# Antibody Fv design against an Acinetobacter baumannii BspA family protein

The target is a BspA family leucine-rich repeat surface protein from Acinetobacter baumannii.

Target sequence: NKPINDWDIRNVLSFRGFMQGATSFNQDLSTWPAKFNVNSDIADVSAAPNWSTENYDQYLNALWLDVGTTRQNEWATGTSPRTIYALAKRSAASQAAVSGLIGAGWTIVDGGLV

Starting Fv, numbered sequentially along each chain: VH: QVQLQQSGAELVKPGASVKLSCKASGYDISLFNMYWVKQRPGQGLEWIGEIKPYIDKTNFNEKFKSKATLTVDKSSSTAYMQLSSLTSEDSAVYYCTRQLRKDYWGQGTLVTVSA VL: DIQMTQSPASLSVSVGETVTITCRASENVGKLLAWYQQKQGKSPQLLVYAASKLEDGVPSRFSGSGSGTQYSLKINSLQSEDFGSYYCQHSSKDSMTFGGGTKLEIK

This is the structural model for those sequences.
Amino acid sequence: NKPINDWDIRNVLSFRGFMQGATSFNQDLSTWPAKFNVNSDIADVSAAPNWSTENYDQYLNALWLDVGTTRQNEWATGTSPRTIYALAKRSAASQAAVSGLIGAGWTIVDGGLV
Amino acid sequence: QVQLQQSGAELVKPGASVKLSCKASGYDISLFNMYWVKQRPGQGLEWIGEIKPYIDKTNFNEKFKSKATLTVDKSSSTAYMQLSSLTSEDSAVYYCTRQLRKDYWGQGTLVTVSA
Amino acid sequence: DIQMTQSPASLSVSVGETVTITCRASENVGKLLAWYQQKQGKSPQLLVYAASKLEDGVPSRFSGSGSGTQYSLKINSLQSEDFGSYYCQHSSKDSMTFGGGTKLEIK
């Protein structure tokens, strides 16, 4: 569980398998959505099996901020699947973000609401 | 189903202000950006500006920055555009639109500025 | 400001013909380009977004292409319901600009 929130990920095009075996990972990645390449496959970024509800909520909120407002039109040009795969549960704190992402055509598979 | 229902036609005098409404149903107005478009009779489409309710920001075409004011009332699920200091050049149909994933357009509001 | 030059301004054609409408942007818009159809007295309707992606429910005789500064809308085998006005629109850099429009009329 090493700090990675400051990493420069703008050139990463796939995060497939990124969290494989990451049972200790529980970091705040809310700085990452604004850095994603819109052509990147990001489904597995959220796949850490023991990610806390709080960190997952914050990630979802940051993702909707980027997808729904700041880079809305850019995300429409991308070709990668718009999918979130997570094992974590989310809370009411991210319910608006989840509604927005689904309304924008994203598929979310996660642990559901706590 | 998502719907944008705009207010009825307005007949107004030069120099006055008018406030147009766009009521959203079928989705949470606070989550999605809303855009406003002008179309004068027999002419093309012209972007006025946008409001981003999720972050409380607005962004305007420079030509309309002193002309238009955009707001959203989340409790009534209604977006508003106020046009100030009206002239005959402001006579047009005005549309509201939500343009994310699927586009939804209001039916338009005709504003006629006449002495 | 990114300027959009749309051509032709009008076009008189027969049912069954194929037409192409073009849009040139004054700078690269990164495929942040859409095409709209507007019939007399109606709101615009989206045909194509992200330069080449067809909106749900739009007939496959419509197609968009292009990148950078050059974009096109192609309509194969025109139908009677396709007559009306067409507009391109960019949405790059927190701004939007429509092209001047193309009026498609029955010959």

All structures and binding outcomes here are computed, with no experimental measurement behind them.

## 1. VH Y54N and VL L32F

The candidate pairing VH Y54N with VL L32F is predicted to be severely damaging. In the parent, initially the starting design, VH Tyr54 in CDR-H2 rests against target Trp64, Leu65 and Thr69, while VL Leu32 in CDR-L1 meets target Asn73, Glu74 and Thr77. Small, polar asparagine may cover the first, largely hydrophobic patch poorly, but the candidate cannot be placed reliably, so its contacts are unknown. The parent stays.

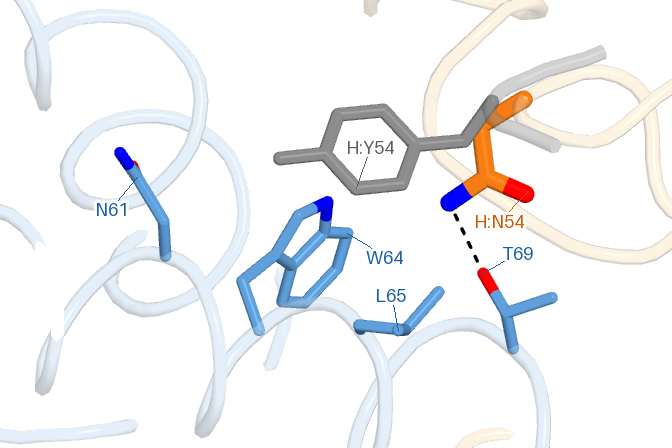
VH Y54N, with the old side chain gray, the new one orange, and target Asn61, Trp64, Leu65 and Thr69 blue. These views use one predicted model apiece and draw its polar contacts as dashes; the text goes by what most predictions agree on, which may be fewer bonds.

## 2. VH Y54T and VH R101M

VH Y54T with VH R101M is predicted to be strongly damaging and is dropped. No dependable binding mode emerges. Threonine, like asparagine, may be too short and polar for the patch around target Leu65. Methionine also removes the charge of CDR-H3 Arg101, which lies against target Ala104, so either change could be responsible.

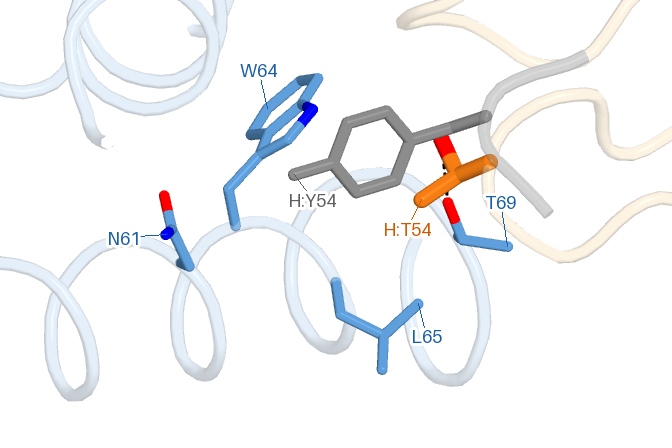
VH Y54T near target Asn61, Trp64, Leu65 and Thr69.

## 3. VH L31R, VH L100F and VL K31R

For VH L31R, VH L100F and VL K31R together, the predicted effect is very damaging. The parent, which is retained, sets VH Leu31 in CDR-H1 against target Ala96 and Ser99, and VH Leu100 against target Trp64, Gln72 and Ala104. A long charged chain or a rigid ring may fit these helical surfaces badly, though the new contacts are unresolved. VL Lys31 only grazes target Thr77.

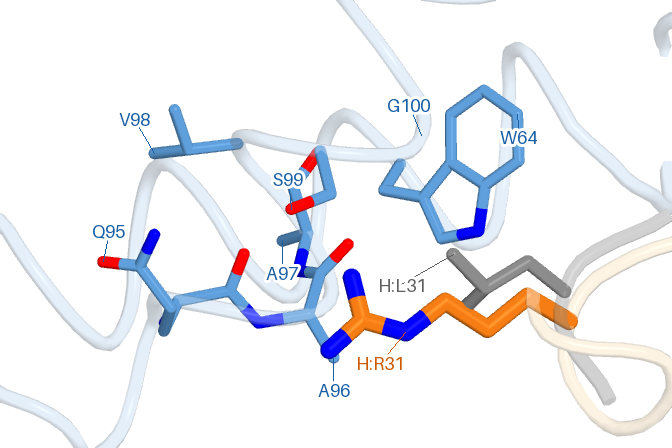
VH L31R laid onto the parent's pose, near target Trp64, Ala96, Ser99 and Gly100.

## 4. VH Y35N and VL L32I

Combining VH Y35N and VL L32I is predicted to be advantageous, and this candidate becomes the parent. VH Asn35 gives up the tyrosine's hydrogen bond to target Gln72 and has no lasting contact of its own. VL Ile32 still meets target Asn73 and Glu74 but leaves Thr77, and VL Ser91 loses its packing against target Asn73. These losses do not explain the gain.

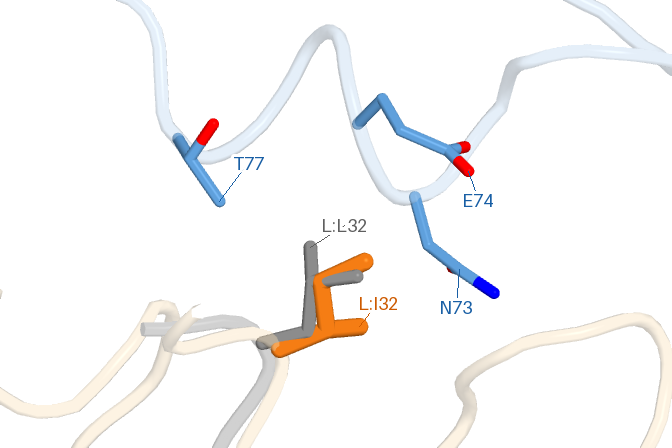
VL L32I beside target Asn73, Glu74 and Thr77.

## 5. VH L31F and VL S91N

VH L31F plus VL S91N is predicted to be severely damaging, so neither is kept. VH Leu31 now touches target Trp64, Ala96 and Ser99, with a backbone hydrogen bond to Trp64, while VL Ser91 in CDR-L3 hydrogen-bonds to target Asn73. Both replacements are larger and may crowd these sites, but there is no trustworthy pose to confirm it.

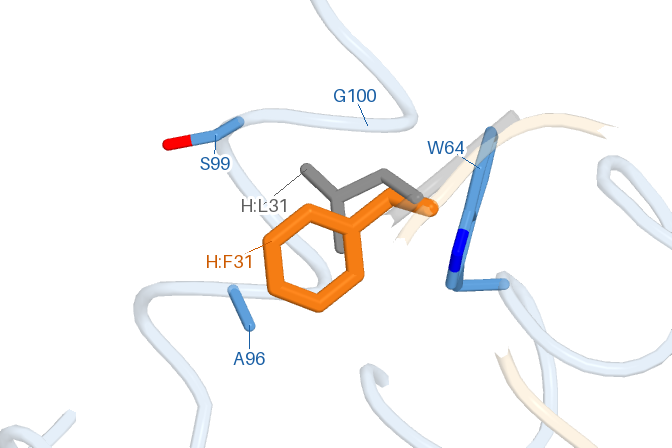
VH L31F near target Trp64, Ala96, Ser99 and Gly100.

## 6. VL G30P and VL K31R

The adjacent changes VL G30P and VL K31R are predicted to be highly damaging, and the parent stands. Both original residues merely brush target Thr77, so contacts hardly explain why the binding mode becomes uncertain. Replacing flexible glycine with proline could distort CDR-L1.

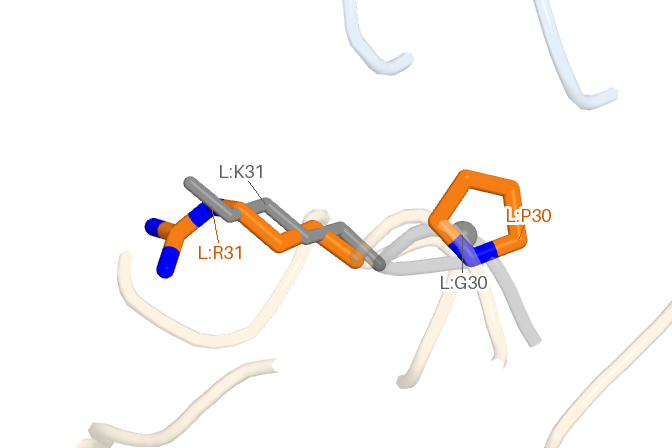
VL G30P and VL K31R laid onto the parent's pose, with no target residue close enough to draw.

## 7. VH L100Y and VL I32K

With VH L100Y and VL I32K, the predicted effect is advantageous, and both pass into the new parent. VH Tyr100 keeps the leucine's contacts with target Trp64, Gln72 and Ala104, and adds packing against Gly68 and a hydrogen bond to its backbone. VL Lys32 leaves target Asn73 but forms a salt bridge with Glu74. Either new polar interaction could account for the gain.

The pose also shifts. VH Phe32 reaches target Ala104, VH Lys52 meets target Thr69, and VH Asn33 moves its hydrogen bond from target Gln72 to the Thr69 backbone. VH Leu31 lifts off target Ala96 and Ser99.

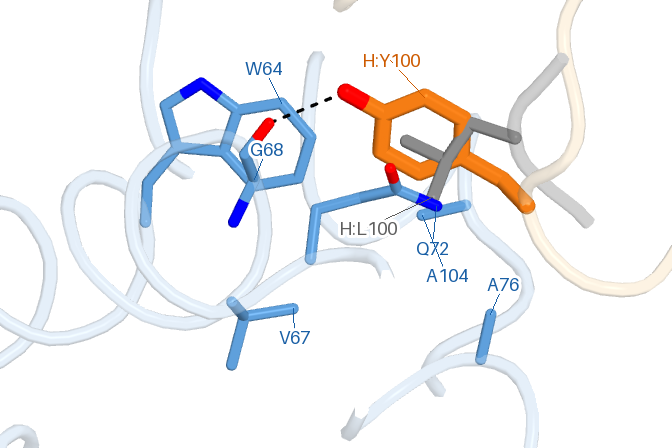
VH L100Y among target Trp64, Gly68, Gln72 and Ala104.

## 8. VH Y100F and VH R101I

VH Y100F alongside VH R101I is predicted to be damaging and is discarded. Lacking the hydroxyl, VH Phe100 loses the bond to target Gly68 and touches Val67 instead. VH Arg101 hydrogen-bonds to the backbone of target Ala76 and Gly78, despite lying against like-charged Arg82, whereas isoleucine offers only packing against Ala104.

As the pose moves, some earlier contacts return, but VH Phe32 leaves target Gly100, Gly103 and Ala104. The lost hydrogen bonds are a plausible cause of the decline.

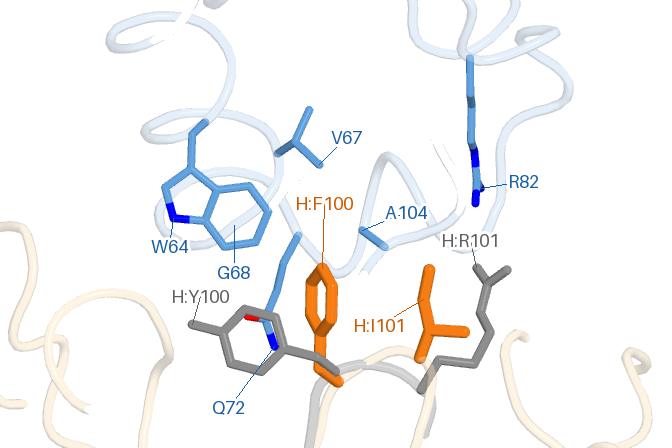
VH Y100F and VH R101I, with the parent laid onto the new pose, near target Trp64, Val67, Gly68, Arg82 and Ala104.

## 9. VH K52F and VL A50V

Introducing VH K52F and VL A50V is predicted to be very damaging, leaving the parent in place. Phenylalanine cannot reproduce a lysine side-chain hydrogen bond, and VH Lys52 bonds to the backbone of target Thr69. In CDR-L2, branched valine might obstruct the backbone-to-backbone bond between VL Ala50 and target Thr77. Without a credible complex, both explanations remain inferences.

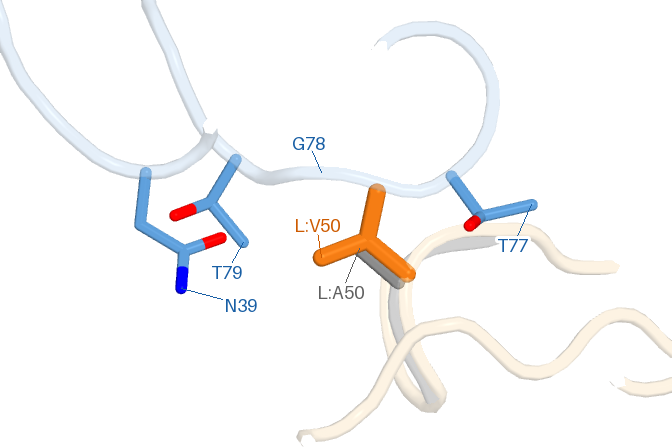
VL A50V laid onto the parent's pose, near target Asn39, Thr77, Gly78 and Thr79.

## 10. VH I55N and VL K93S

VH I55N and VL K93S are predicted to be strongly damaging as a pair and are set aside. VH Ile55 only skims target Leu65, Thr69 and Thr70, and VL Lys93 bonds through its backbone to target Glu74. The candidate's placement is unreliable, and these contacts explain little, although losing hydrophobic surface or a positive charge near Glu74 may matter.

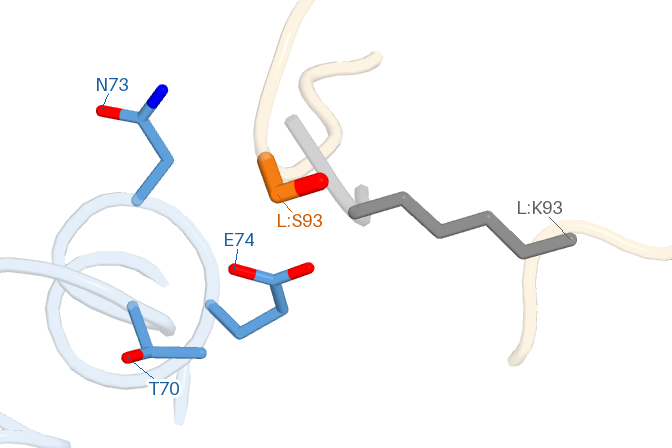
VL K93S near target Thr70, Asn73 and Glu74.

## 11. VH K52R and VH R98K

The candidate carrying VH K52R and VH R98K is predicted to be severely damaging and goes no further. VH Lys52 and Arg98 hydrogen-bond to the target backbone at Thr69 and Gly103, respectively. Charge is conserved, yet no convincing pose remains, suggesting that reach and donor geometry matter at one or both positions.

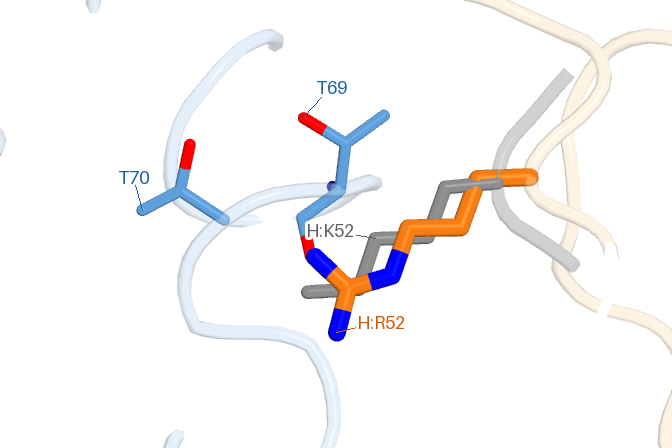
VH K52R beside target Thr69 and Thr70.

## 12. VH F32A, VH Y54W and VL M96Y

Together, VH F32A, VH Y54W and VL M96Y are predicted to be highly damaging, and the parent is kept. Alanine removes the ring covering target Trp64, Gly100, Gly103 and Ala104. The other changes add bulk where VH Tyr54 meets target Trp64, Leu65 and Thr69, and where VL Met96 meets target Asn73. A cavity or crowding could explain why the candidate finds no clear docking position.

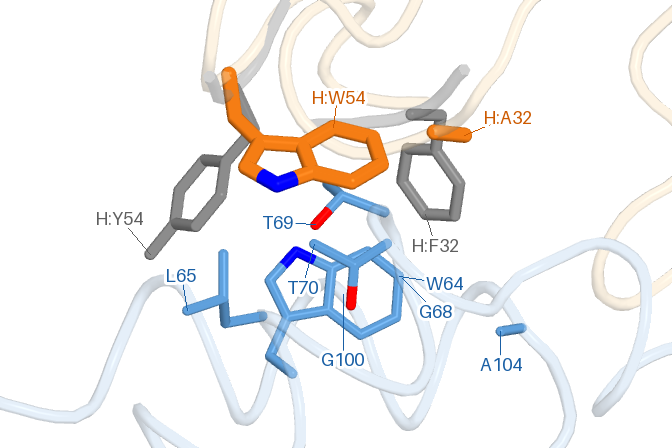
VH Y54W and VH F32A laid onto the parent's pose, near target Trp64, Leu65, Thr69, Gly100 and Ala104.

## 13. VH Y54L, VL S91G and VL S92T

The set VH Y54L, VL S91G and VL S92T is predicted to be advantageous and becomes the parent. VH Leu54 keeps only target Thr69 from the tyrosine's patch, so a ring is not essential here. VL Gly91 gives up the serine's packing against target Asn73 and Thr77, while VL Thr92 gains a backbone hydrogen bond to Asn73. VH Leu31 regains target Ala96. Glycine may let CDR-L3 settle differently, but no change can be credited alone.

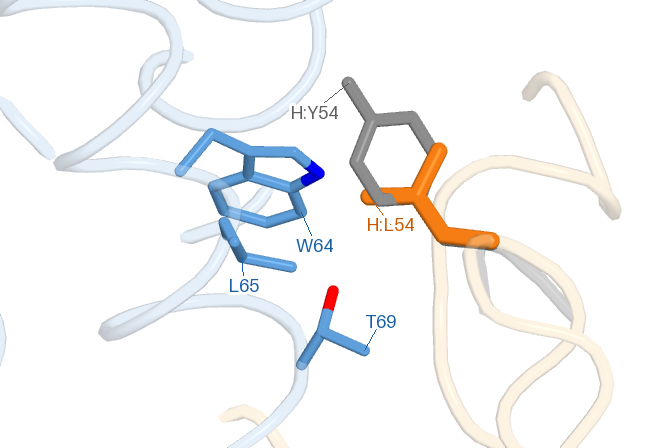
VH Y54L near target Trp64, Leu65 and Thr69.

## 14. VH F32Y, VH I55R and VL L33T

Applying VH F32Y, VH I55R and VL L33T is predicted to be very damaging, and none is carried forward. VH Tyr32 retains the ring's packing and adds hydrogen bonds to the backbone of target Ser99 and Gly100. VH Arg55 keeps target Thr69, reaches Leu65 and bonds to Thr70. VL position 33 stays marginal to the interface. The added contacts do not explain the loss; burying polar groups or weakening the support beneath CDR-L1 might.

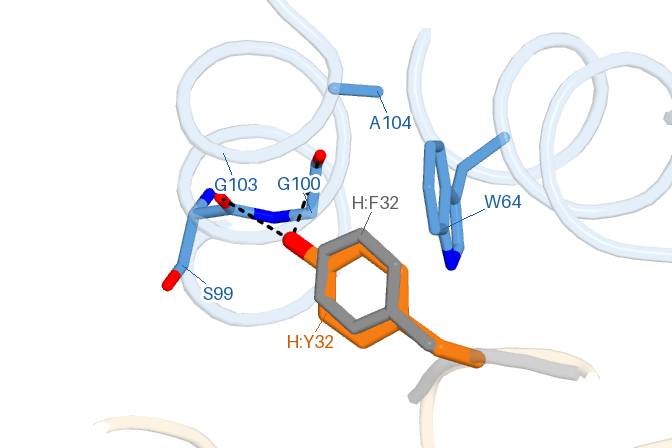
VH F32Y among target Trp64, Ser99, Gly100, Gly103 and Ala104.

## 15. VH I55S and VL A50S

VH I55S with VL A50S is predicted to be strongly damaging, so the parent remains. VH Ser55 loses the isoleucine's packing against target Thr69. VL Ser50 bonds to the backbone of target Thr77 and touches Thr79, replacing alanine's backbone-to-backbone bond. Lost hydrophobic contact or altered bonding geometry may be the cost.

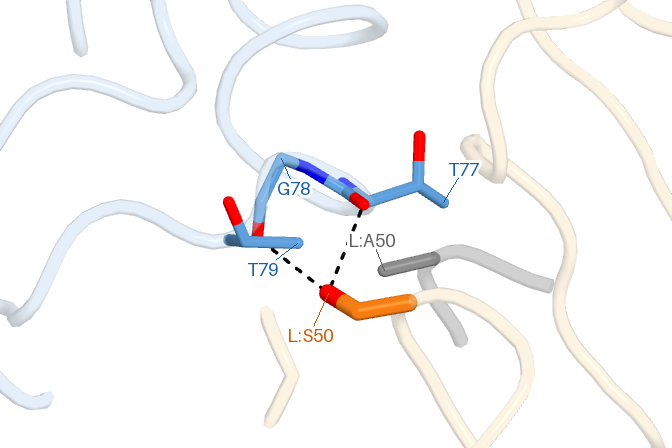
VL A50S beside target Thr77, Gly78 and Thr79.

## The resulting design

Candidate 13 is the best overall, with a confidently modelled interface and a large predicted advantage over the start. It carries VH Y35N, Y54L and L100Y, and VL L32K, S91G and S92T.

Final sequence: VH: QVQLQQSGAELVKPGASVKLSCKASGYDISLFNMNWVKQRPGQGLEWIGEIKPLIDKTNFNEKFKSKATLTVDKSSSTAYMQLSSLTSEDSAVYYCTRQYRKDYWGQGTLVTVSA VL: DIQMTQSPASLSVSVGETVTITCRASENVGKKLAWYQQKQGKSPQLLVYAASKLEDGVPSRFSGSGSGTQYSLKINSLQSEDFGSYYCQHGTKDSMTFGGGTKLEIK

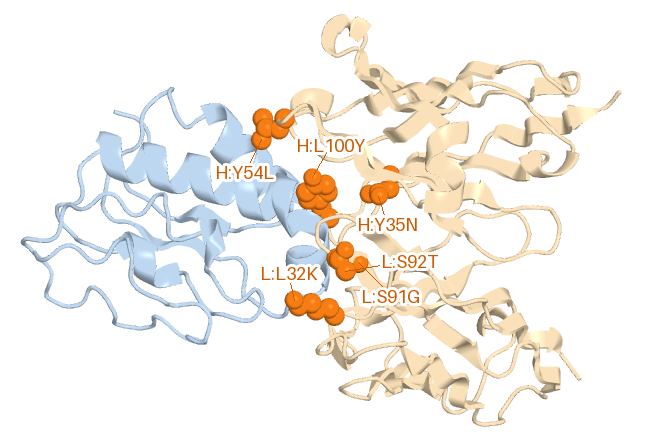
The final complex, with the target pale blue, the binder pale orange and side chains differing from the start as orange spheres.

## What this target wants

Every candidate combines changes, so individual preferences are inferred. Against the target's helices, the predictions favor VH Phe32 over Trp64, Gly100 and Gly103, and VH Tyr100, which pairs aromatic packing with a hydrogen bond to Gly68. They also favor medium-sized aliphatic side chains at VH 31, near target Ala96, and at VH 54 and 55, against target Thr69.

The target's exposed backbone appears to suit the long donors VH Lys52, Arg98 and Arg101. On the light chain, the predictions favor VL Lys32 opposite target Glu74, small VL Ala50 beside target Thr77, and a CDR-L3 backbone able to bond to target Asn73.

The predictions argue against bulkier residues at VH 31, small polar ones at VH 54, polar ones at VH 55, and swapping lysine and arginine at VH 52 and 98. Extra hydrogen bonds alone do not ensure better predicted binding.